# Mutating a minibinder against an Actinoplanes carboxymuconolactone decarboxylase family protein

Target sequence: MTHPDHCRVRLLEQEEVTVPRIREIYRIEQQAGRVRNLTRATAHSAAVWQTTTKALQIYDALRCVDRRLVDLLCLYTSLLNGCDYCVDDAAGEALRQGWQPGELLALGEKHADVYPAATVAALRYAAVLVKGGDAVDEDLLVELRRHFSSDEALVELTAVLSMKNFWNRFATALRIPPEGKCADPALRQSLFDLSRTLAD

Starting minibinder, 81 residues: REKLKKLMKDFDEEELEEVVDLFEDVFWFFKKAYRDNNKKITDESLENFREIMKDLLKDQFPDKDVDFEKIVDALMEYYEN

Structure prediction before any mutation:
């Protein structure tokens, strides 16, 4: 049995970072509280760090997809992909945006009993995109269009979900450990447990 | 905008875009880091950001004889409003 919680790359300390731009980001994050494990992992490559920093900005730049919905979708995608780092991160952000713990745990329930129709459609889309873009069918697209009618909205929704899948794959492939972004340890563990149920 | 053009007369268009892009990225990241950690942005944290941003611009453009502090101040004024 392997040691399941070891990271597959060294999570760089500030003293090990040679690229000045990235070292200054460490200073910023340290002053804000801590240097994120994702920063420590991407710091190995200036190109990866710079590109992914731009990609992260999408979550604050959307016109058509509500931020609270984005946070829920990122959590759900991360639960389905079994990405504990991303589950921890997305849960912490969702709580900051006003989601209640019970609302997050309800992702394990029948969604139509808990969420509005637009949210249910988006959660269905998230689940399909975890399987891959070829899994999207016409019936789902018709339902999505009832709630996200413009091409701009559909492109935004698709981009957000696709980018979360990118991060889920990156973090799981490198076994980047969660770091307590969800400050409630009991909730965090319940979501990790839910993830194992859903990822089956 | 006119303040930035005056302060950055020795920068060509590509260099100006690099300065703006770098500032936007780092400032976005600064705000995200504080938000993620539930920390308030204070006058002290903004001053630390200004120093960091000044250091980054000096490193990127070591041969420019310009007032990077004033450039950073002008950028912060523009993007805060």
């Amino acid at each position: 049995m392997t040691h399941p919680d070891h990271c597959r790359v060294r999570l760089l300390e500030q003293e090990e970072v040679t690229v000045p731009r990235i070292r200054e980001i460490y200073r910023i994050e340290q002053q804000a509280g801590r240097v994120r494990n994702l920063t420590r992992a991407t710091a190995h490559s200036a190109a990866v760090w710079q590109t992914t920093t731009k990609a992260l900005q999408i979550y604050d730049a959307l016109r058509c997809v509500d931020r609270r919905l984005v946070d829920l979708l990122c959590l759900y995608t991360s639960l389905l992909n079994g990405c504990d780092y991303c589950v921890d991160d997305a849960a912490g952000e969702a709580l900051r945006q006003g989601w209640q713990p019970g609302e997050l745990l309800a992702l394990g329930e029948k969604h139509a009993d808990v969420y509005p129709a637009a949210t249910v459609a988006a959660l269905r889309y998230a689940a399909v995109l975890v399987k891959g873009g070829d899994a999207v069918d016409e019936d789902l697209l018709v339902e999505l269009r009832r709630h996200f009618s413009s091409d701009e909205a559909l492109v935004e929704l698709t981009a957000v979900l696709s980018m979360k899948n990118f991060w889920n794959r990156f973090a799981t492939a490198l076994r980047i450990p969660p770091e307590g972004k969800c400050a409630d340890p009991a909730l965090r563990q319940s979501l990790f447990d839910l993830s194992r149920t859903l990822a089956d | 905008r006119e303040k930035l053009k005056k302060l950055m007369k020795d920068f060509d268009e590509e260099e100006l875009e690099e300065v703006v892009d770098l500032f936007e990225d780092v400032f976005w990241f600064f705000k995200k880091a504080y938000r993620d950690n539930n920390k308030k942005i204070t006058d002290e944290s903004l001053e630390n950001f200004r120093e960091i941003m000044k250091d980054l611009l000096k490193d990127q453009f070591p041969d420019k004889d310009v007032d990077f502090e004033k450039i950073v101040d002008a950028l912060m004024e523009y993007y805060e409003n």

The target site is mostly helical. One stretch offers nonpolar Ile25, Ile28 and Ala32 beside charged Arg21, Glu24 and Arg27, then leads into a loop at Gly33. Target Lys54, Asp60, Glu93 and Arg96 add further charges. The binder meets this surface mainly with its second and third helices.

All structures and binding changes here are computational predictions, not observations. Each mutant is compared with the parent, the best design so far, and replaces it only if predicted to bind better.

## D59R

What does reversing the charge at binder position 59 do? Predicted binding stays about the same. Arginine keeps aspartate's contact with target Pro20 and adds a salt bridge to Glu24, with no evident benefit.

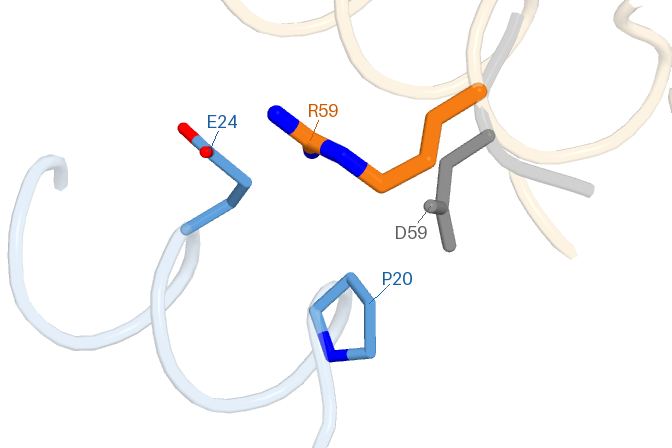
D59R beside target Pro20 and Glu24, with the old side chain gray, the new one orange and target residues blue. The close-ups each come from a single predicted structure, whose polar contacts are dashed; a bond that most other predictions lack is treated as absent in the text.

## F29M + R35K

How do methionine and lysine fare in the second helix? The mutant is predicted to bind much like the parent. Binder Met29 keeps target Ile25 and Thr53 and reaches Trp49. Binder Lys35 pairs with target Glu93, giving up arginine's bonds to Asp60 and the Arg96 backbone.

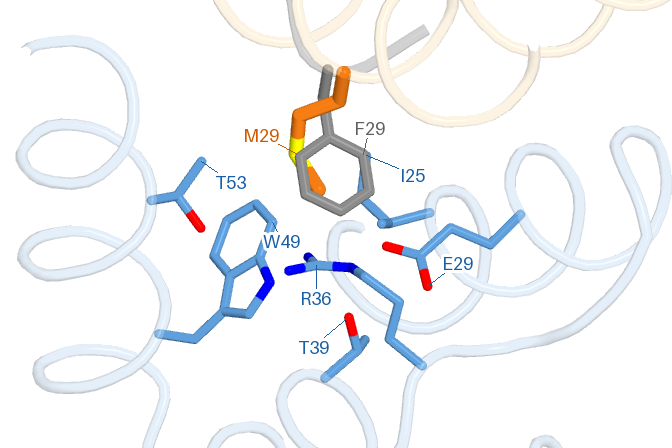
F29M among target Ile25, Trp49 and Thr53.

## V26H

What happens when histidine replaces this valine in the second helix? The mutant is predicted to bind better and becomes the parent. Valine touches only target Ile25, whereas histidine also meets Arg21 and Ile28 and hydrogen bonds to the Arg21 backbone. A ring that both fills space and makes a polar bond probably suits this mixed surface.

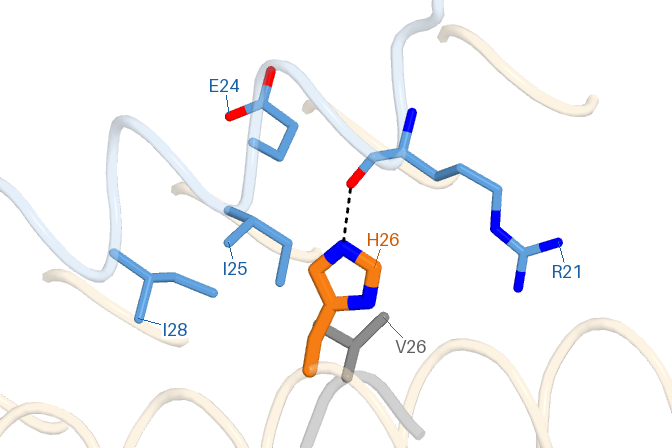
V26H with target Arg21, Glu24, Ile25 and Ile28.

## H26E + D36E

What about glutamate at both positions? Predicted binding is far worse. Binder Glu26 forms a salt bridge with target Arg21 but loses histidine's backbone bond and nonpolar contacts. Binder Glu36 loses aspartate's bonds to target Arg96 and remains near acidic Asp89 and Glu93. Either mutation could be responsible.

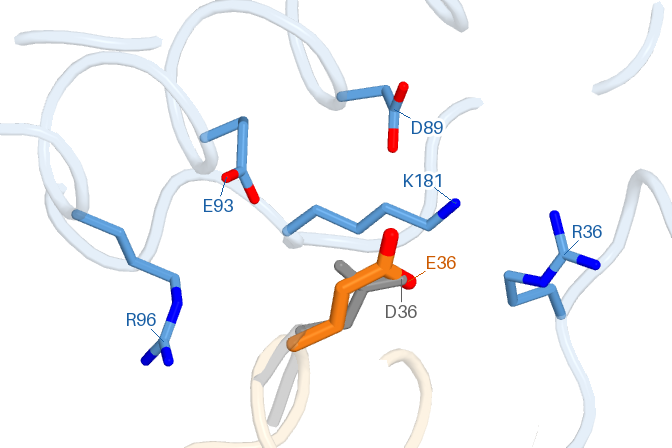
D36E near target Asp89, Glu93 and Arg96.

## A33Y + D55N

How does the interface take an added ring and a neutralized acid? This mutant is predicted to bind far worse. In the parent, Ala33 rests against target Glu29, and binder Asp55 pairs with target Arg27. The mutant cannot be placed reliably, so crowding and a lost salt bridge are only possible explanations.

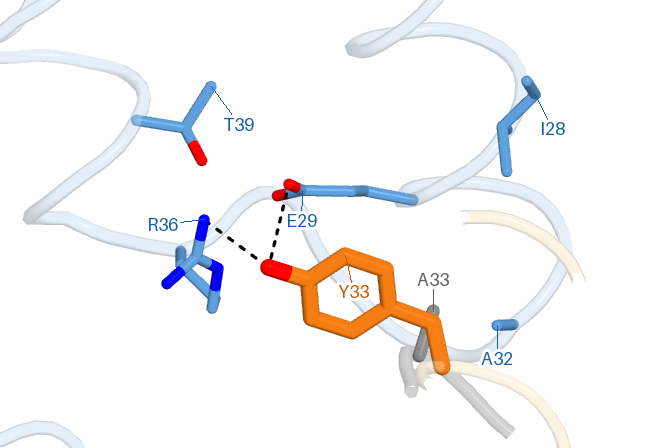
A33Y with target Ile28, Glu29 and Ala32.

## R1S + N37M

What follows from changing the first residue and the end of the second helix? The pair is predicted to bind better and is carried forward. Binder Met37 trades asparagine's hydrogen bond to the target Ala32 backbone for contact extending from Ala32 to Gly33 and Arg34. Binder Lys39 now bonds to that backbone. Position 1 has no lasting contact either way, though this mutant does not separate the two effects.

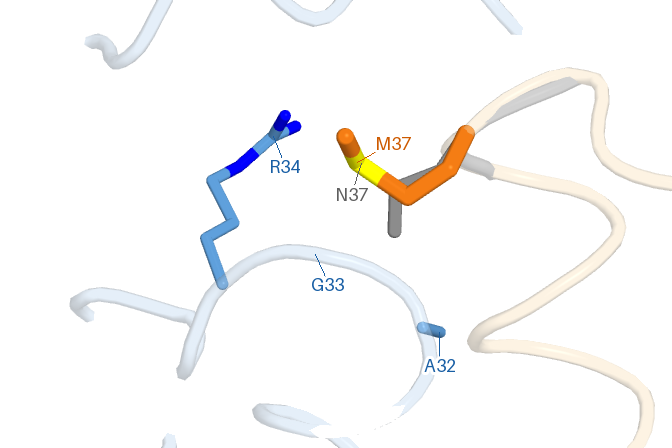
N37M alongside target Ala32, Gly33 and Arg34.

## D25H + D59F

What if two aspartates become rings? Predicted binding hardly changes. Binder His25 gives up salt bridges to target Arg21 and Lys54 and a bond to Gln57, but touches Trp49 and hydrogen bonds to Thr53, perhaps compensating. Binder Phe59 still meets target Pro20.

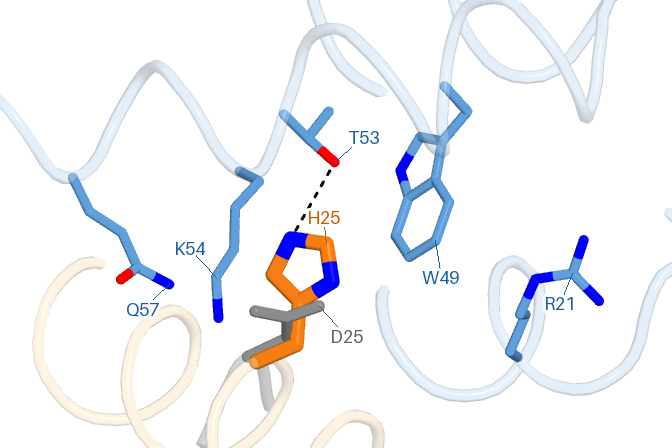
D25H among target Arg21, Trp49, Thr53, Lys54 and Gln57.

## D21E

Does lengthening this acid matter? The mutant is predicted to bind about as well. Binder Asp21 forms salt bridges with target Arg21 and Lys54, while glutamate merely leans against Lys54, suggesting those bridges contribute little.

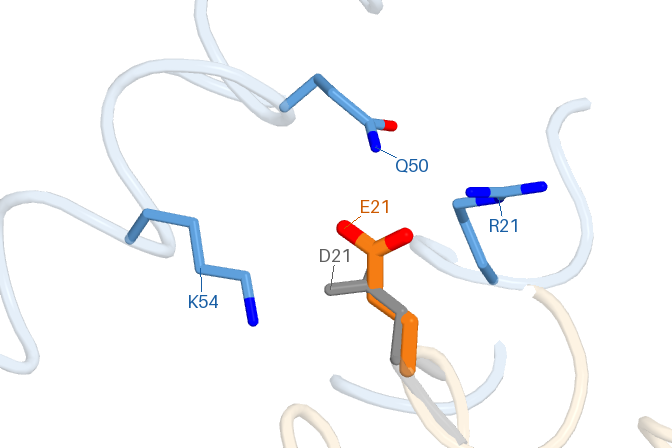
D21E near target Arg21, Gln50 and Lys54.

## L22I + M37N

What comes of an isoleucine at 22 and asparagine restored at 37? Predicted binding is essentially unchanged. Binder Ile22 still touches target Arg21. Binder Asn37 regains its bond to target Ala32 and lets go of Gly33 and Arg34, which cautions against crediting methionine alone for the earlier gain.

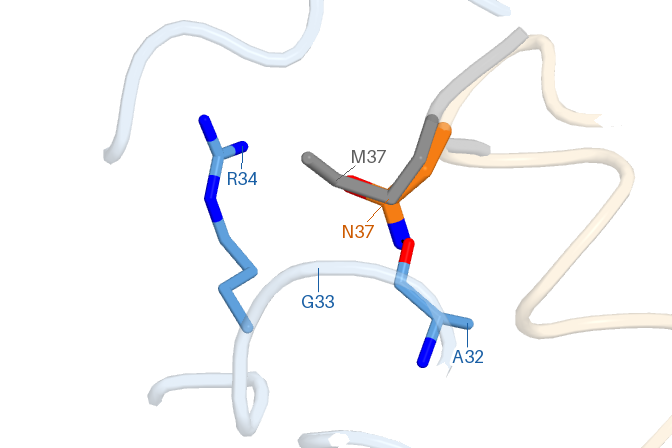
M37N beside target Ala32, Gly33 and Arg34.

## L22Y

How does tyrosine do at binder position 22? It is predicted to bind worse. Both leucine and tyrosine lie against target Arg21, so the local contacts do not explain the drop. Farther away, binder Asp59 loses touch with target Pro20.

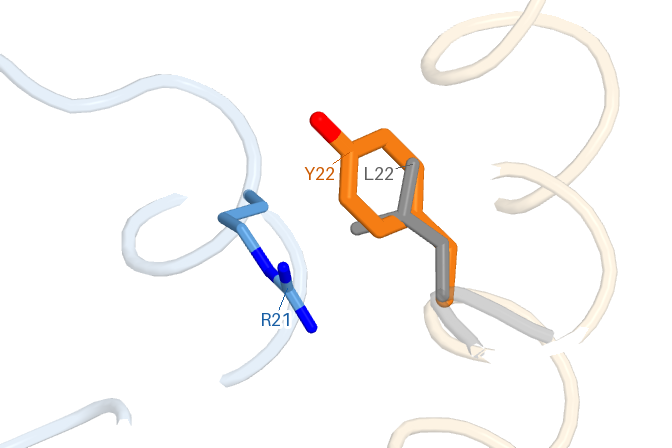
L22Y next to target Arg21.

## D55A

What does trimming this acid in the third helix do? The mutant is predicted to bind worse. Alanine cannot keep the salt bridge to target Arg27, a likely cause, although binder Arg35 and Asp36 also lose bonds to target Arg96.

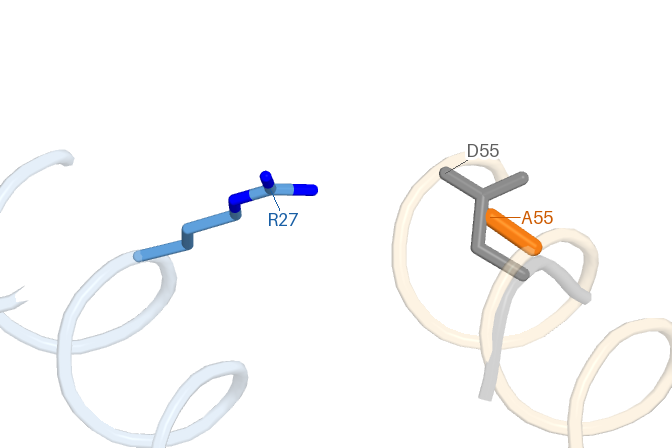
D55A next to target Arg27.

## W28F + R35K

What about a smaller ring and a different positive group? Predicted binding remains about level. Binder Phe28 keeps target Leu56 and Gln57, and binder Lys35 keeps the salt bridge to target Glu93. Both positions lose their bonds to target Asp60, which therefore appear dispensable.

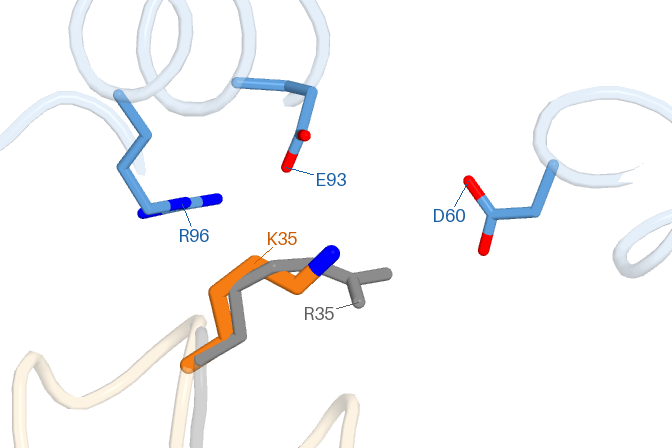
R35K with target Asp60, Glu93 and Arg96.

## A33V + K39F

How does added nonpolar bulk around the end of the second helix fare? The mutant is predicted to bind far worse. Binder Val33 reaches target Ile28 as well as Glu29, while binder Phe39 loses the hydrogen bond to the target Ala32 backbone. Binder His26 also loses packing against target Arg21 and Glu24, so extra bulk may shift the helix.

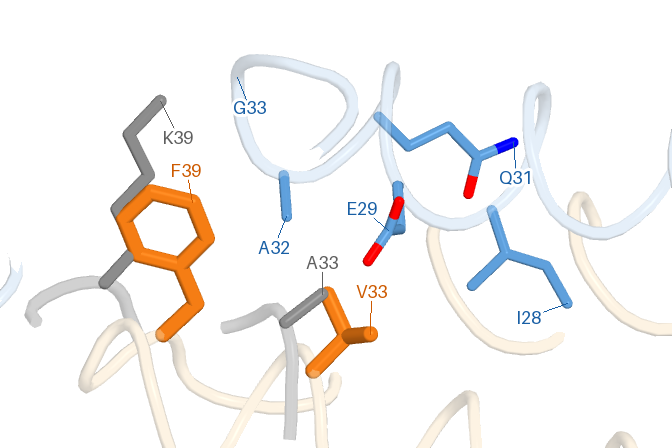
A33V + K39F near target Ile28, Glu29 and Ala32.

## F29M + D59A

What happens when methionine at 29 is paired with alanine at 59? The mutant is predicted to bind better and becomes the parent. Binder Met29 retains target Ile25 and Thr53 but drops Trp49 and Leu56, while binder Ala59 still touches target Pro20. These contacts do not explain the gain, and neither mutation is tested alone.

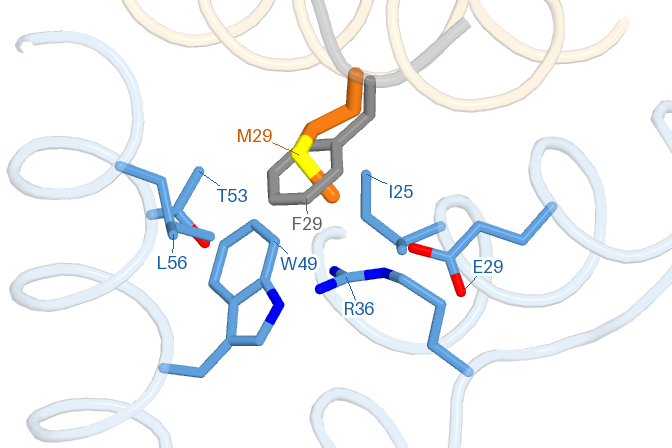
F29M among target Ile25, Trp49, Thr53 and Leu56.

## H26Y + I52Q

What do a larger ring at 26 and an amide at 52 bring? Predicted binding is far worse, so the parent stays. Binder Tyr26 keeps histidine's contacts and adds target Glu24. Binder Gln52 only grazes target Glu24, Arg27 and Ile28, where isoleucine sits snugly, and binder Asp55 loses its salt bridge. A loosened third helix is plausible, but either mutation could cause it.

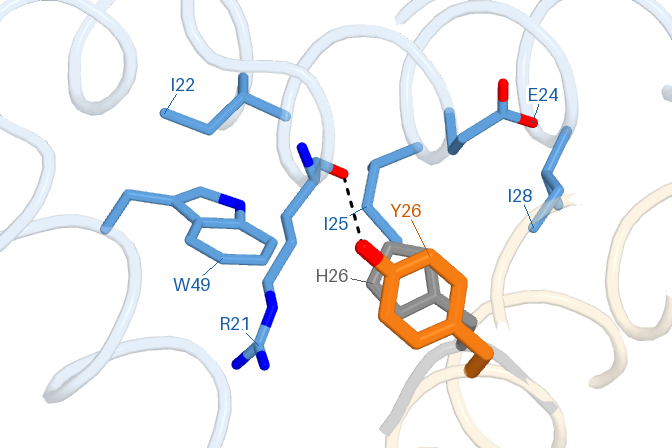
H26Y with target Arg21, Glu24, Ile25 and Ile28.

## R1S + V26H + F29M + N37M + D59A

The best design overall: SEKLKKLMKDFDEEELEEVVDLFEDHFWMFKKAYRDMNKKITDESLENFREIMKDLLKAQFPDKDVDFEKIVDALMEYYEN

It is predicted to bind far better than the start, with a confidently modelled interface.

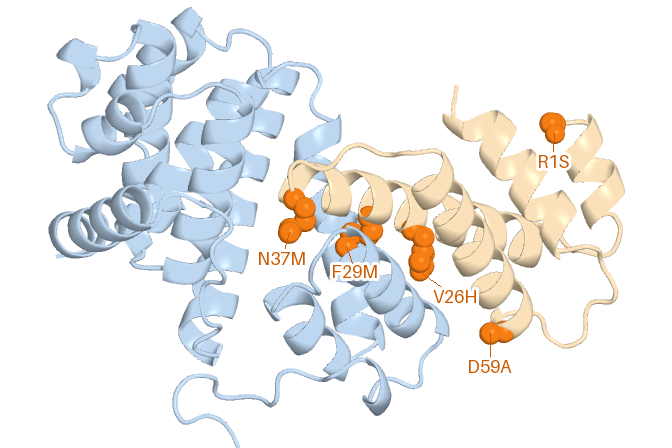
The final complex, with the target pale blue, the binder pale orange and mutated side chains as orange spheres.

## What this target wants from a binder

The predictions favor close coverage of target Ile25 and Ile28. Binder His26, combining packing with a backbone hydrogen bond, has the clearest support, and nonpolar binder Met29, Phe30, Phe49 and Ile52 complete the patch. They also favor an acid at binder position 55 facing target Arg27, and leucine or isoleucine at binder position 22. Methionine or asparagine can serve at 37, while 59 tolerates varied side chains.

The predictions discourage tyrosine at binder position 22 and alanine at 55. On evidence from paired mutations only, they also warn against enlarging Ala33, or placing glutamate at 26 or 36, phenylalanine at 39, tyrosine at 26 or glutamine at 52. They favor preserving the central fit over collecting extra salt bridges.